Nanobody variants against a Williamsia thioesterase

The target is a thioesterase from Williamsia, or possibly one domain of it. The site is a helical stretch bearing both charged and hydrophobic side chains, together with neighbouring strands and loops.

Target sequence: MTGMSDHVVTVSLQLRWGDMDVNNHINNVAIARLFEESRVRAGMALLIASGAPPSEDGALIDGGLVVVRQEIEYLASIPYSGDDITSRVWLSRVGTSSFDFGCVLTDPAGAPFAQAETTLVCVDPAGRPVGLGEGVAAAMRDRVEAPVALRSRRP

Starting nanobody (VHH) sequence: QLQLQESGPGLVKPSETLSLTCTVSGGSSSAEMYFWGWIRQPPGKGLEWIGHITNSLGTLYNPSLENRVTISVDTSKNQFSLKLSSVTAADTAVYYCARDDYSGGIWRPMAVRGQGTLVTVSS

A model of the two together, with the target as the first chain:
Amino acid sequence: MTGMSDHVVTVSLQLRWGDMDVNNHINNVAIARLFEESRVRAGMALLIASGAPPSEDGALIDGGLVVVRQEIEYLASIPYSGDDITSRVWLSRVGTSSFDFGCVLTDPAGAPFAQAETTLVCVDPAGRPVGLGEGVAAAMRDRVEAPVALRSRRP
Amino acid sequence: QLQLQESGPGLVKPSETLSLTCTVSGGSSSAEMYFWGWIRQPPGKGLEWIGHITNSLGTLYNPSLENRVTISVDTSKNQFSLKLSSVTAADTAVYYCARDDYSGGIWRPMAVRGQGTLVTVSS
């Protein structure tokens, strides 16, 4: 099932038995890989919206996008099964050369397993930050939704 | 080295099905994740993502098109295809096939793209 709105994309993710820990649950490293698959699969839908203007500088096409920060909260164990789980992905912040994806992994009924906020930076071939382009960034900002409510870390 | 080429009719009548094939040739990439996709650009408008299919045959489609779109793979011919049913003049666009790569922590949207093919919907 594709996303329920233009701002939130829904992705079905397959679980792998090889990702289980000794307690028959999907291990936390594999959960990070599920988030990775989520944002890459959802990314084109979120970055190239219906009617969005083309990128003038080619930054998203000619350069790369690199994760520079990710915060993950594990809310419930994911038992292994043959059934897919659901991921919901959206843009939660857009800056000049960076943006954030919010993401929640759920069972098919919407009960949450894990949630994350991930920051990506557009980079040139030398690995230096470059701008998203004014038209692309503006189109992306129109689709921003509230970030995942992550718990504050205690000092 | 990896190359993508779109093929199919340049003219499609309203209410019929637009059918395009993307032929994959050249060397292969060992990217950690990769997806085969379709994108279009209507005249004078921005790019519109149509959908993708993964190497494990999972699909994701643009919600505005999902009831009319099918993307499929023919591995025996190194091809993937787009079918868009019930077309109207609004579906006139340059259609591109593309590959997204993710490897080494770097995501490259449209890392490889075909040259594009114009499809006109007209009676």

All structures and binding outcomes here are inferred by computation, not observed in experiments. Residues are numbered sequentially along each chain, not by an antibody scheme.

At the start, the binder's CDR1 lies against target Glu36, Glu37, Val40 and Arg41, while CDR2 meets Arg41, Val9 and Val11. CDR3 reaches from the helix to target Gly64 and Leu65. Each variant is made from the running best, initially this design, and compared with it.

1. Problem: What do F35L in CDR1 and D100S and P109L in CDR3 do together? Solution: The variant comes out far behind in the prediction. It adopts a different pose, in which binder residue 35 trades target Val40 and Arg41 for Met44, which residue 100 still touches. Binder residue 109 leaves target Leu65 for Ile48, Pro54 and a backbone hydrogen bond with Gly58. No single change can be blamed for the rearrangement.

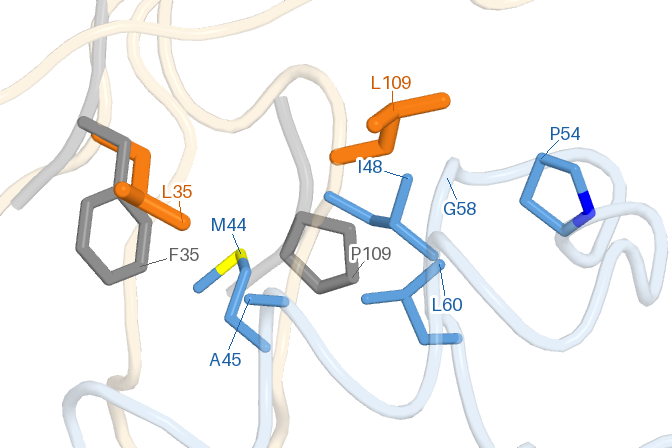
P109L and F35L near target Met44, Ile48, Pro54 and Gly58, with the old binder laid onto the new pose, old side chains gray, new ones orange and target residues blue. Each close-up shows one of several predicted models, with close polar atoms joined by dashes; some don't hold up in repeat predictions, and the text doesn't count them.

2. Problem: How does L60D in CDR2 fare? Solution: The modelled interface improves, and this variant becomes the running best. Binder Leu60 rests on target Val9 and Val11, whereas Asp60 lies against Arg41 and forms a salt bridge with it. Binder Thr59 loses its backbone hydrogen bond to that arginine, and Met33 gains contact with target Val40. The charge pairing probably outweighs what is given up.

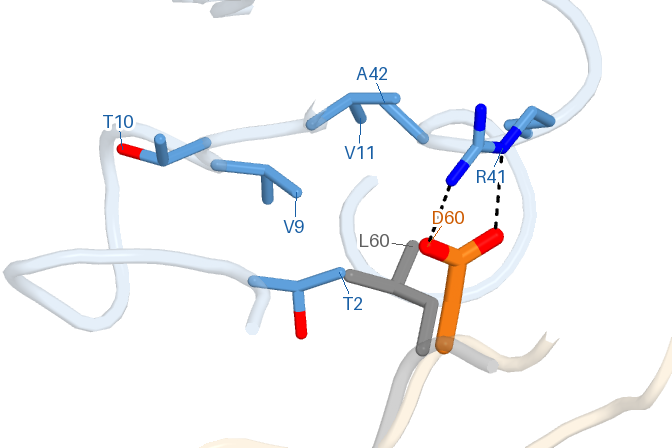
L60D beside target Val9, Val11 and Arg41.

3. Problem: What follows from D60E, which lengthens the acidic side chain by one carbon? Solution: The variant ranks lower. Glu60 keeps the salt bridge to target Arg41 but no longer nestles against it. In the binder framework, Leu47 loses target Pro54 and Arg113 loses target Gly58. The extra length may seat the nanobody less well.

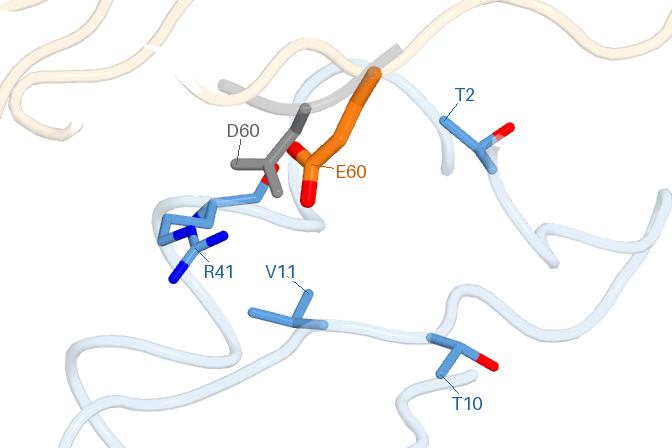
D60E beside target Val11 and Arg41.

4. Problem: What happens when D60E is paired with M33R in CDR1? Solution: The pair comes out behind in the prediction. Binder Met33 touches target Glu36 and Val40, but Arg33 finds no lasting partner. Glu60 keeps both the salt bridge and the packing with target Arg41 this time, so lost packing there cannot explain both glutamate results. Binder Leu47 again loses target Pro54, while Asp100 and Trp107 lose target Met44 and Phe101, respectively.

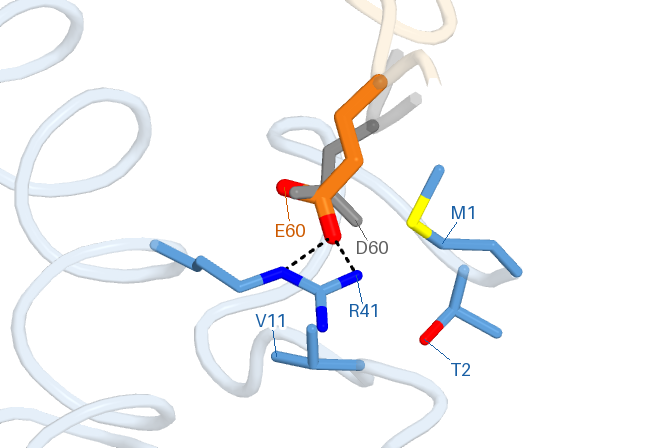
D60E with target Thr2, Val11 and Arg41.

5. Problem: How do the CDR3 changes I106T, R108P and P109A compare with the running best? Solution: They rank far lower, and the model cannot place the binder reliably. Beforehand, binder Ile106 lies on target Gly64 and Val66, Arg108 grazes Gly64, and Pro109 rests on Leu65. Proline restricts the backbone, so moving it by one position may reshape the loop, though the three effects cannot be separated.

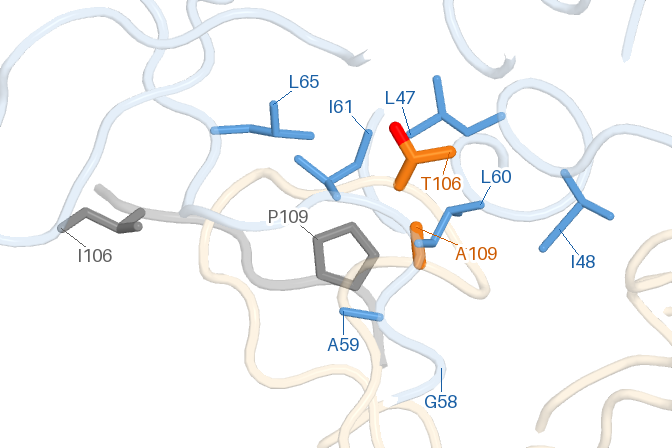
I106T and P109A laid onto the earlier design's pose, near target Leu47, Leu60 and Leu65.

6. Problem: What is the effect of W107F in CDR3? Solution: The prediction is about level, and the running best keeps Trp107. The tryptophan contacts target Val40, Gly43, Leu47, Leu65, Phe101 and Leu120, with a backbone hydrogen bond to Leu65. The smaller phenylalanine retains Val40, Gly43, Leu65 and that bond, while binder Ile39 gains target Met44. In this background, that appears to suffice.

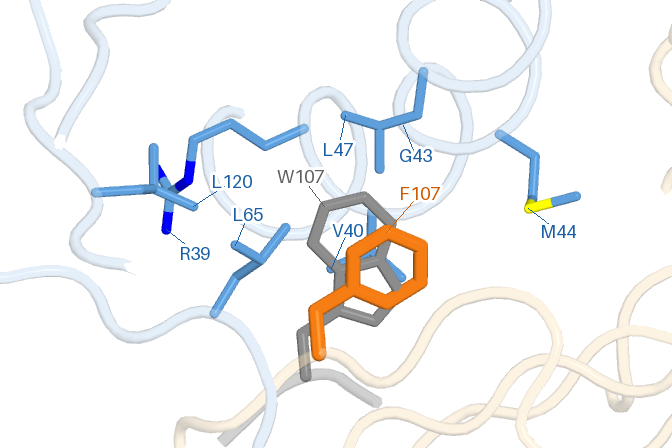
W107F among target Val40, Gly43, Leu47, Leu65 and Leu120.

7. Problem: What comes of G58I and Y61R in CDR2 with R108S in CDR3? Solution: The variant comes out ahead in the prediction, and all three changes are carried forward. Binder Ile58 brushes target Glu37 and Arg41, where the glycine has no steady contact. Residue 61 has no stable partner in either form, residue 108 still only grazes target Gly64, and binder Met33 loses target Glu36. These contacts do not explain the gain.

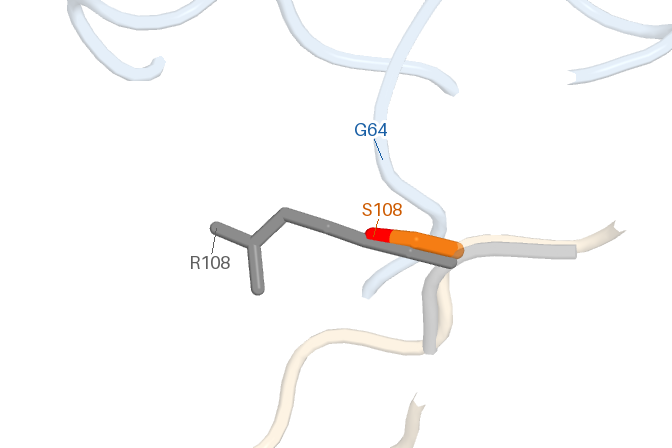
R108S beside target Gly64.

8. Problem: How does W107F fare on this new running best? Solution: The modelled interface deteriorates sharply. Binder Trp107 fills the hydrophobic pocket that includes target Leu65, Phe101 and Leu120, while the phenylalanine variant has no dependable pose. The contrast with variant 6 suggests that tolerance for a smaller ring depends on the rest of the binder.

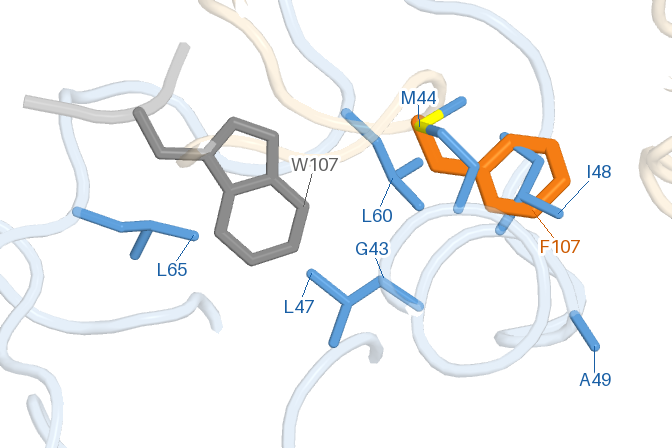
W107F laid onto the earlier design's pose, near target Gly43, Leu47 and Leu65.

9. Problem: Where does a variant with D100Y and M110V in CDR3 rank? Solution: It ranks lower. Binder Tyr100 keeps target Met44 and adds Ile48. Met110 contacts target Met44, Ala59 and Leu60, with a backbone hydrogen bond to Ala59, whereas Val110 reaches only Gly58. The pose shifts, bringing some new contacts but pulling binder Leu47 off target Ile48 and Pro54, and Trp49 off Met44. Either the bulky ring or the shorter valine could be responsible.

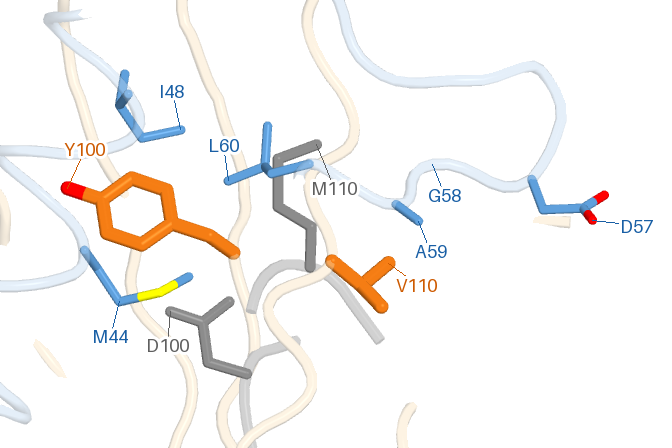
M110V and D100Y near target Met44, Ile48, Gly58 and Ala59.

10. Problem: What results from three phenylalanines in CDR3, W107F, P109F and M110F? Solution: The variant falls far behind in the prediction. Binder Phe107 keeps only target Val40 and Leu65, including the backbone bond. Phe109 spreads from target Leu65 onto Gly43, Met44 and Leu47, while Phe110 exchanges the methionine's partners for Ile48. W107F alone is already very costly in this background, and the added rings do not rescue it.

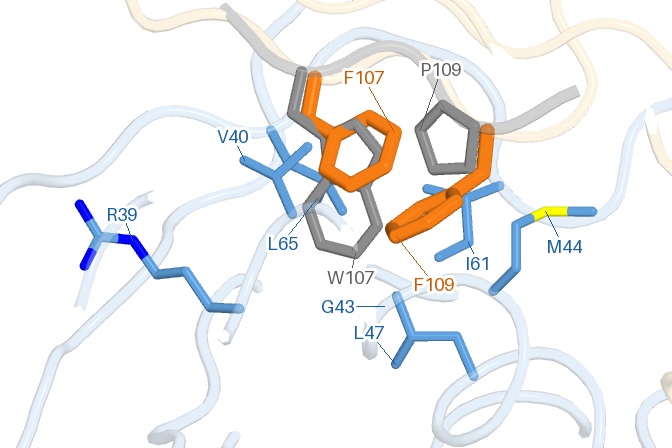
W107F and P109F among target Val40, Gly43, Met44, Leu47 and Leu65.

11. Problem: How does T54Q in CDR2 combine with D100W and A111T in CDR3? Solution: The modelled interface deteriorates greatly. Binder residue 54 loses its light touch on target Arg41, residue 100 stays on Met44, and residue 111 skims Asp57 instead of Gly58. Binder Pro109 gains target Met44 as Met110 loses it, and Met33 and Phe35 lose target Val40 and Arg41, respectively. Crowding by the new tryptophan is one possible cause.

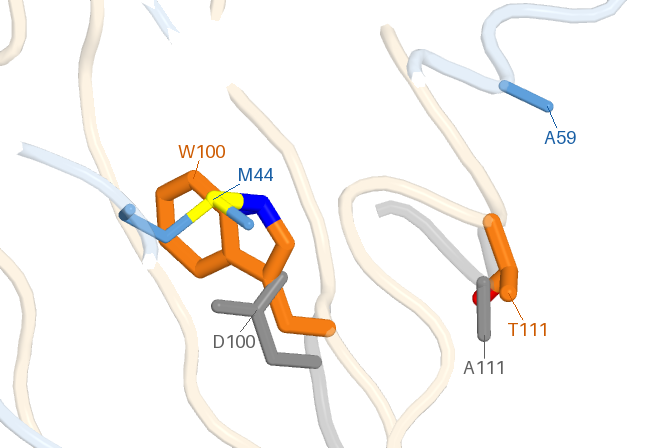
D100W and A111T near target Met44 and Ala59.

12. Problem: What do F35L and R61Y do together? Solution: The variant ranks higher and becomes the running best. Binder Leu35 keeps the phenylalanine's contact with target Arg41 but not with Val40. Residue 61, a tyrosine once more, still has no steady target contact. The contacts give no clear reason for the gain, and neither change is isolated. F35L also appears in variant 1, so a combination's result need not apply to each member.

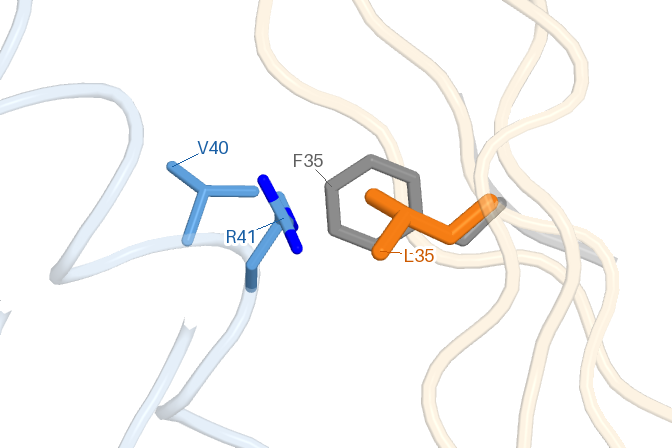
F35L beside target Val40 and Arg41.

13. Problem: What is the outcome of T54D with W107L? Solution: The pair comes out far behind in the prediction, with no trustworthy pose. In the running best, binder Thr54 lies against target Arg41 and Trp107 occupies the pocket. Leucine is hydrophobic but probably too small to replace the indole ring, although the aspartate may also contribute.

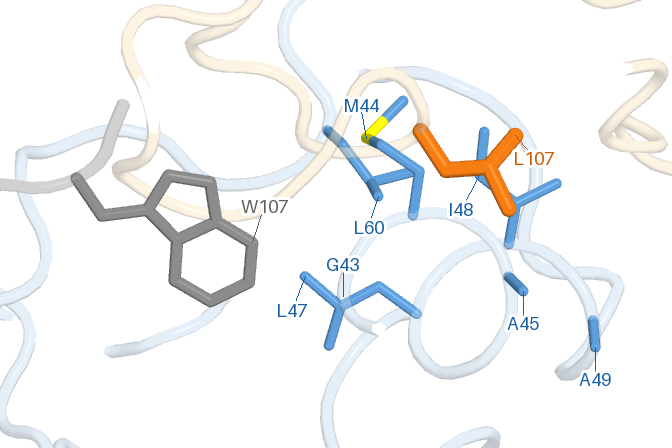
W107L laid onto the earlier design's pose, near target Gly43, Met44 and Leu47.

14. Problem: How do M33K, T54E and P109A, one in each CDR, fare? Solution: They rank far lower, and the binder's placement becomes uncertain. Beforehand, binder Met33 contacts target Glu37 and Val40, Thr54 meets Arg41, and Pro109 rests on Leu47 and Leu65. The new charges look complementary to the target, but any benefit may be outweighed by lost packing or a looser CDR3.

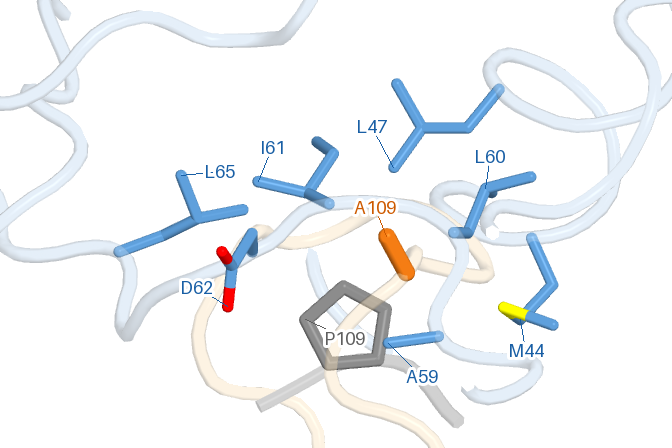
P109A laid onto the earlier design's pose, near target Met44, Leu47 and Leu65.

15. Problem: What does W107F do now that the binder carries Leu35 and Tyr61? Solution: The modelled interface deteriorates severely. The tryptophan's pocket contacts give way to an unresolved pose, as in variant 8. Both backgrounds contain binder Ile58 and Ser108, which variant 6 lacks, so one or both may increase reliance on the larger ring.

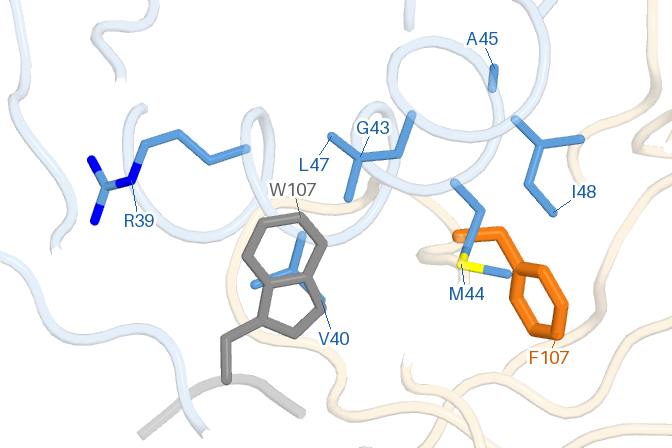
W107F laid onto the earlier design's pose, near target Val40, Gly43 and Leu47.

16. Problem: What happens with H52E in CDR2 plus D100I and W107I in CDR3? Solution: The variant lands far behind in the prediction and has no reliable pose. In the running best, binder His52 sits against target Arg41, Asp100 against Met44, and Trp107 in the pocket. Losing the broad indole is a plausible cause, given the other results at position 107, but it is not isolated here.

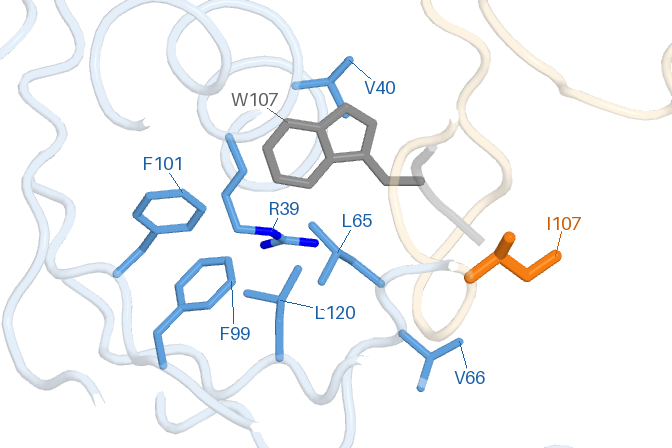
W107I laid onto the earlier design's pose, near target Val40, Leu65, Phe101 and Leu120.

The overall best is variant 12, which differs from the start by F35L, G58I, L60D and R108S. It ranks far higher than the starting design, and its interface is predicted with confidence.

Final sequence: QLQLQESGPGLVKPSETLSLTCTVSGGSSSAEMYLWGWIRQPPGKGLEWIGHITNSLITDYNPSLENRVTISVDTSKNQFSLKLSSVTAADTAVYYCARDDYSGGIWSPMAVRGQGTLVTVSS

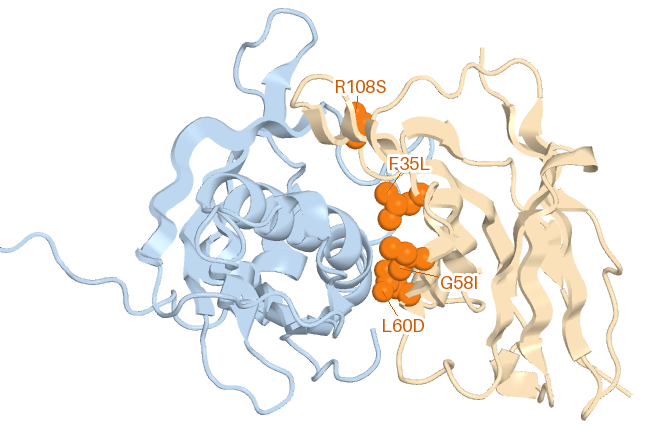
The whole final complex, with the target pale blue, the binder pale orange and the side chains that differ from the start as orange spheres.

Against this target, the predictions favor a large aromatic side chain at binder position 107. Tryptophan there spans target Val40, Gly43, Leu47, Leu65, Phe101 and Leu120, and its backbone hydrogen bonds to that of Leu65. They also favor a short acidic side chain at position 60, where aspartate pairs with target Arg41 and outranks both leucine and glutamate. Binder Leu35, His52 and Thr54 gather around the same arginine.

The favored CDR3 keeps Ile106 on target Gly64 and Val66, Pro109 on Leu47 and Leu65, and Asp100 and Met110 on Met44. Evidence for these residues comes only from combined changes, as it does for binder Leu35, Ile58 and Ser108. Binder Tyr102 hydrogen bonds to target Glu36, and framework Trp49 covers target Met44, Ala45 and Ile48, but neither is varied.

The predictions argue against shrinking residue 107 or lengthening the acid at 60. More tentatively, they disfavor removing Pro109, putting a bulky ring at 100, and introducing charges at 33 or 54 merely because an opposite charge lies nearby.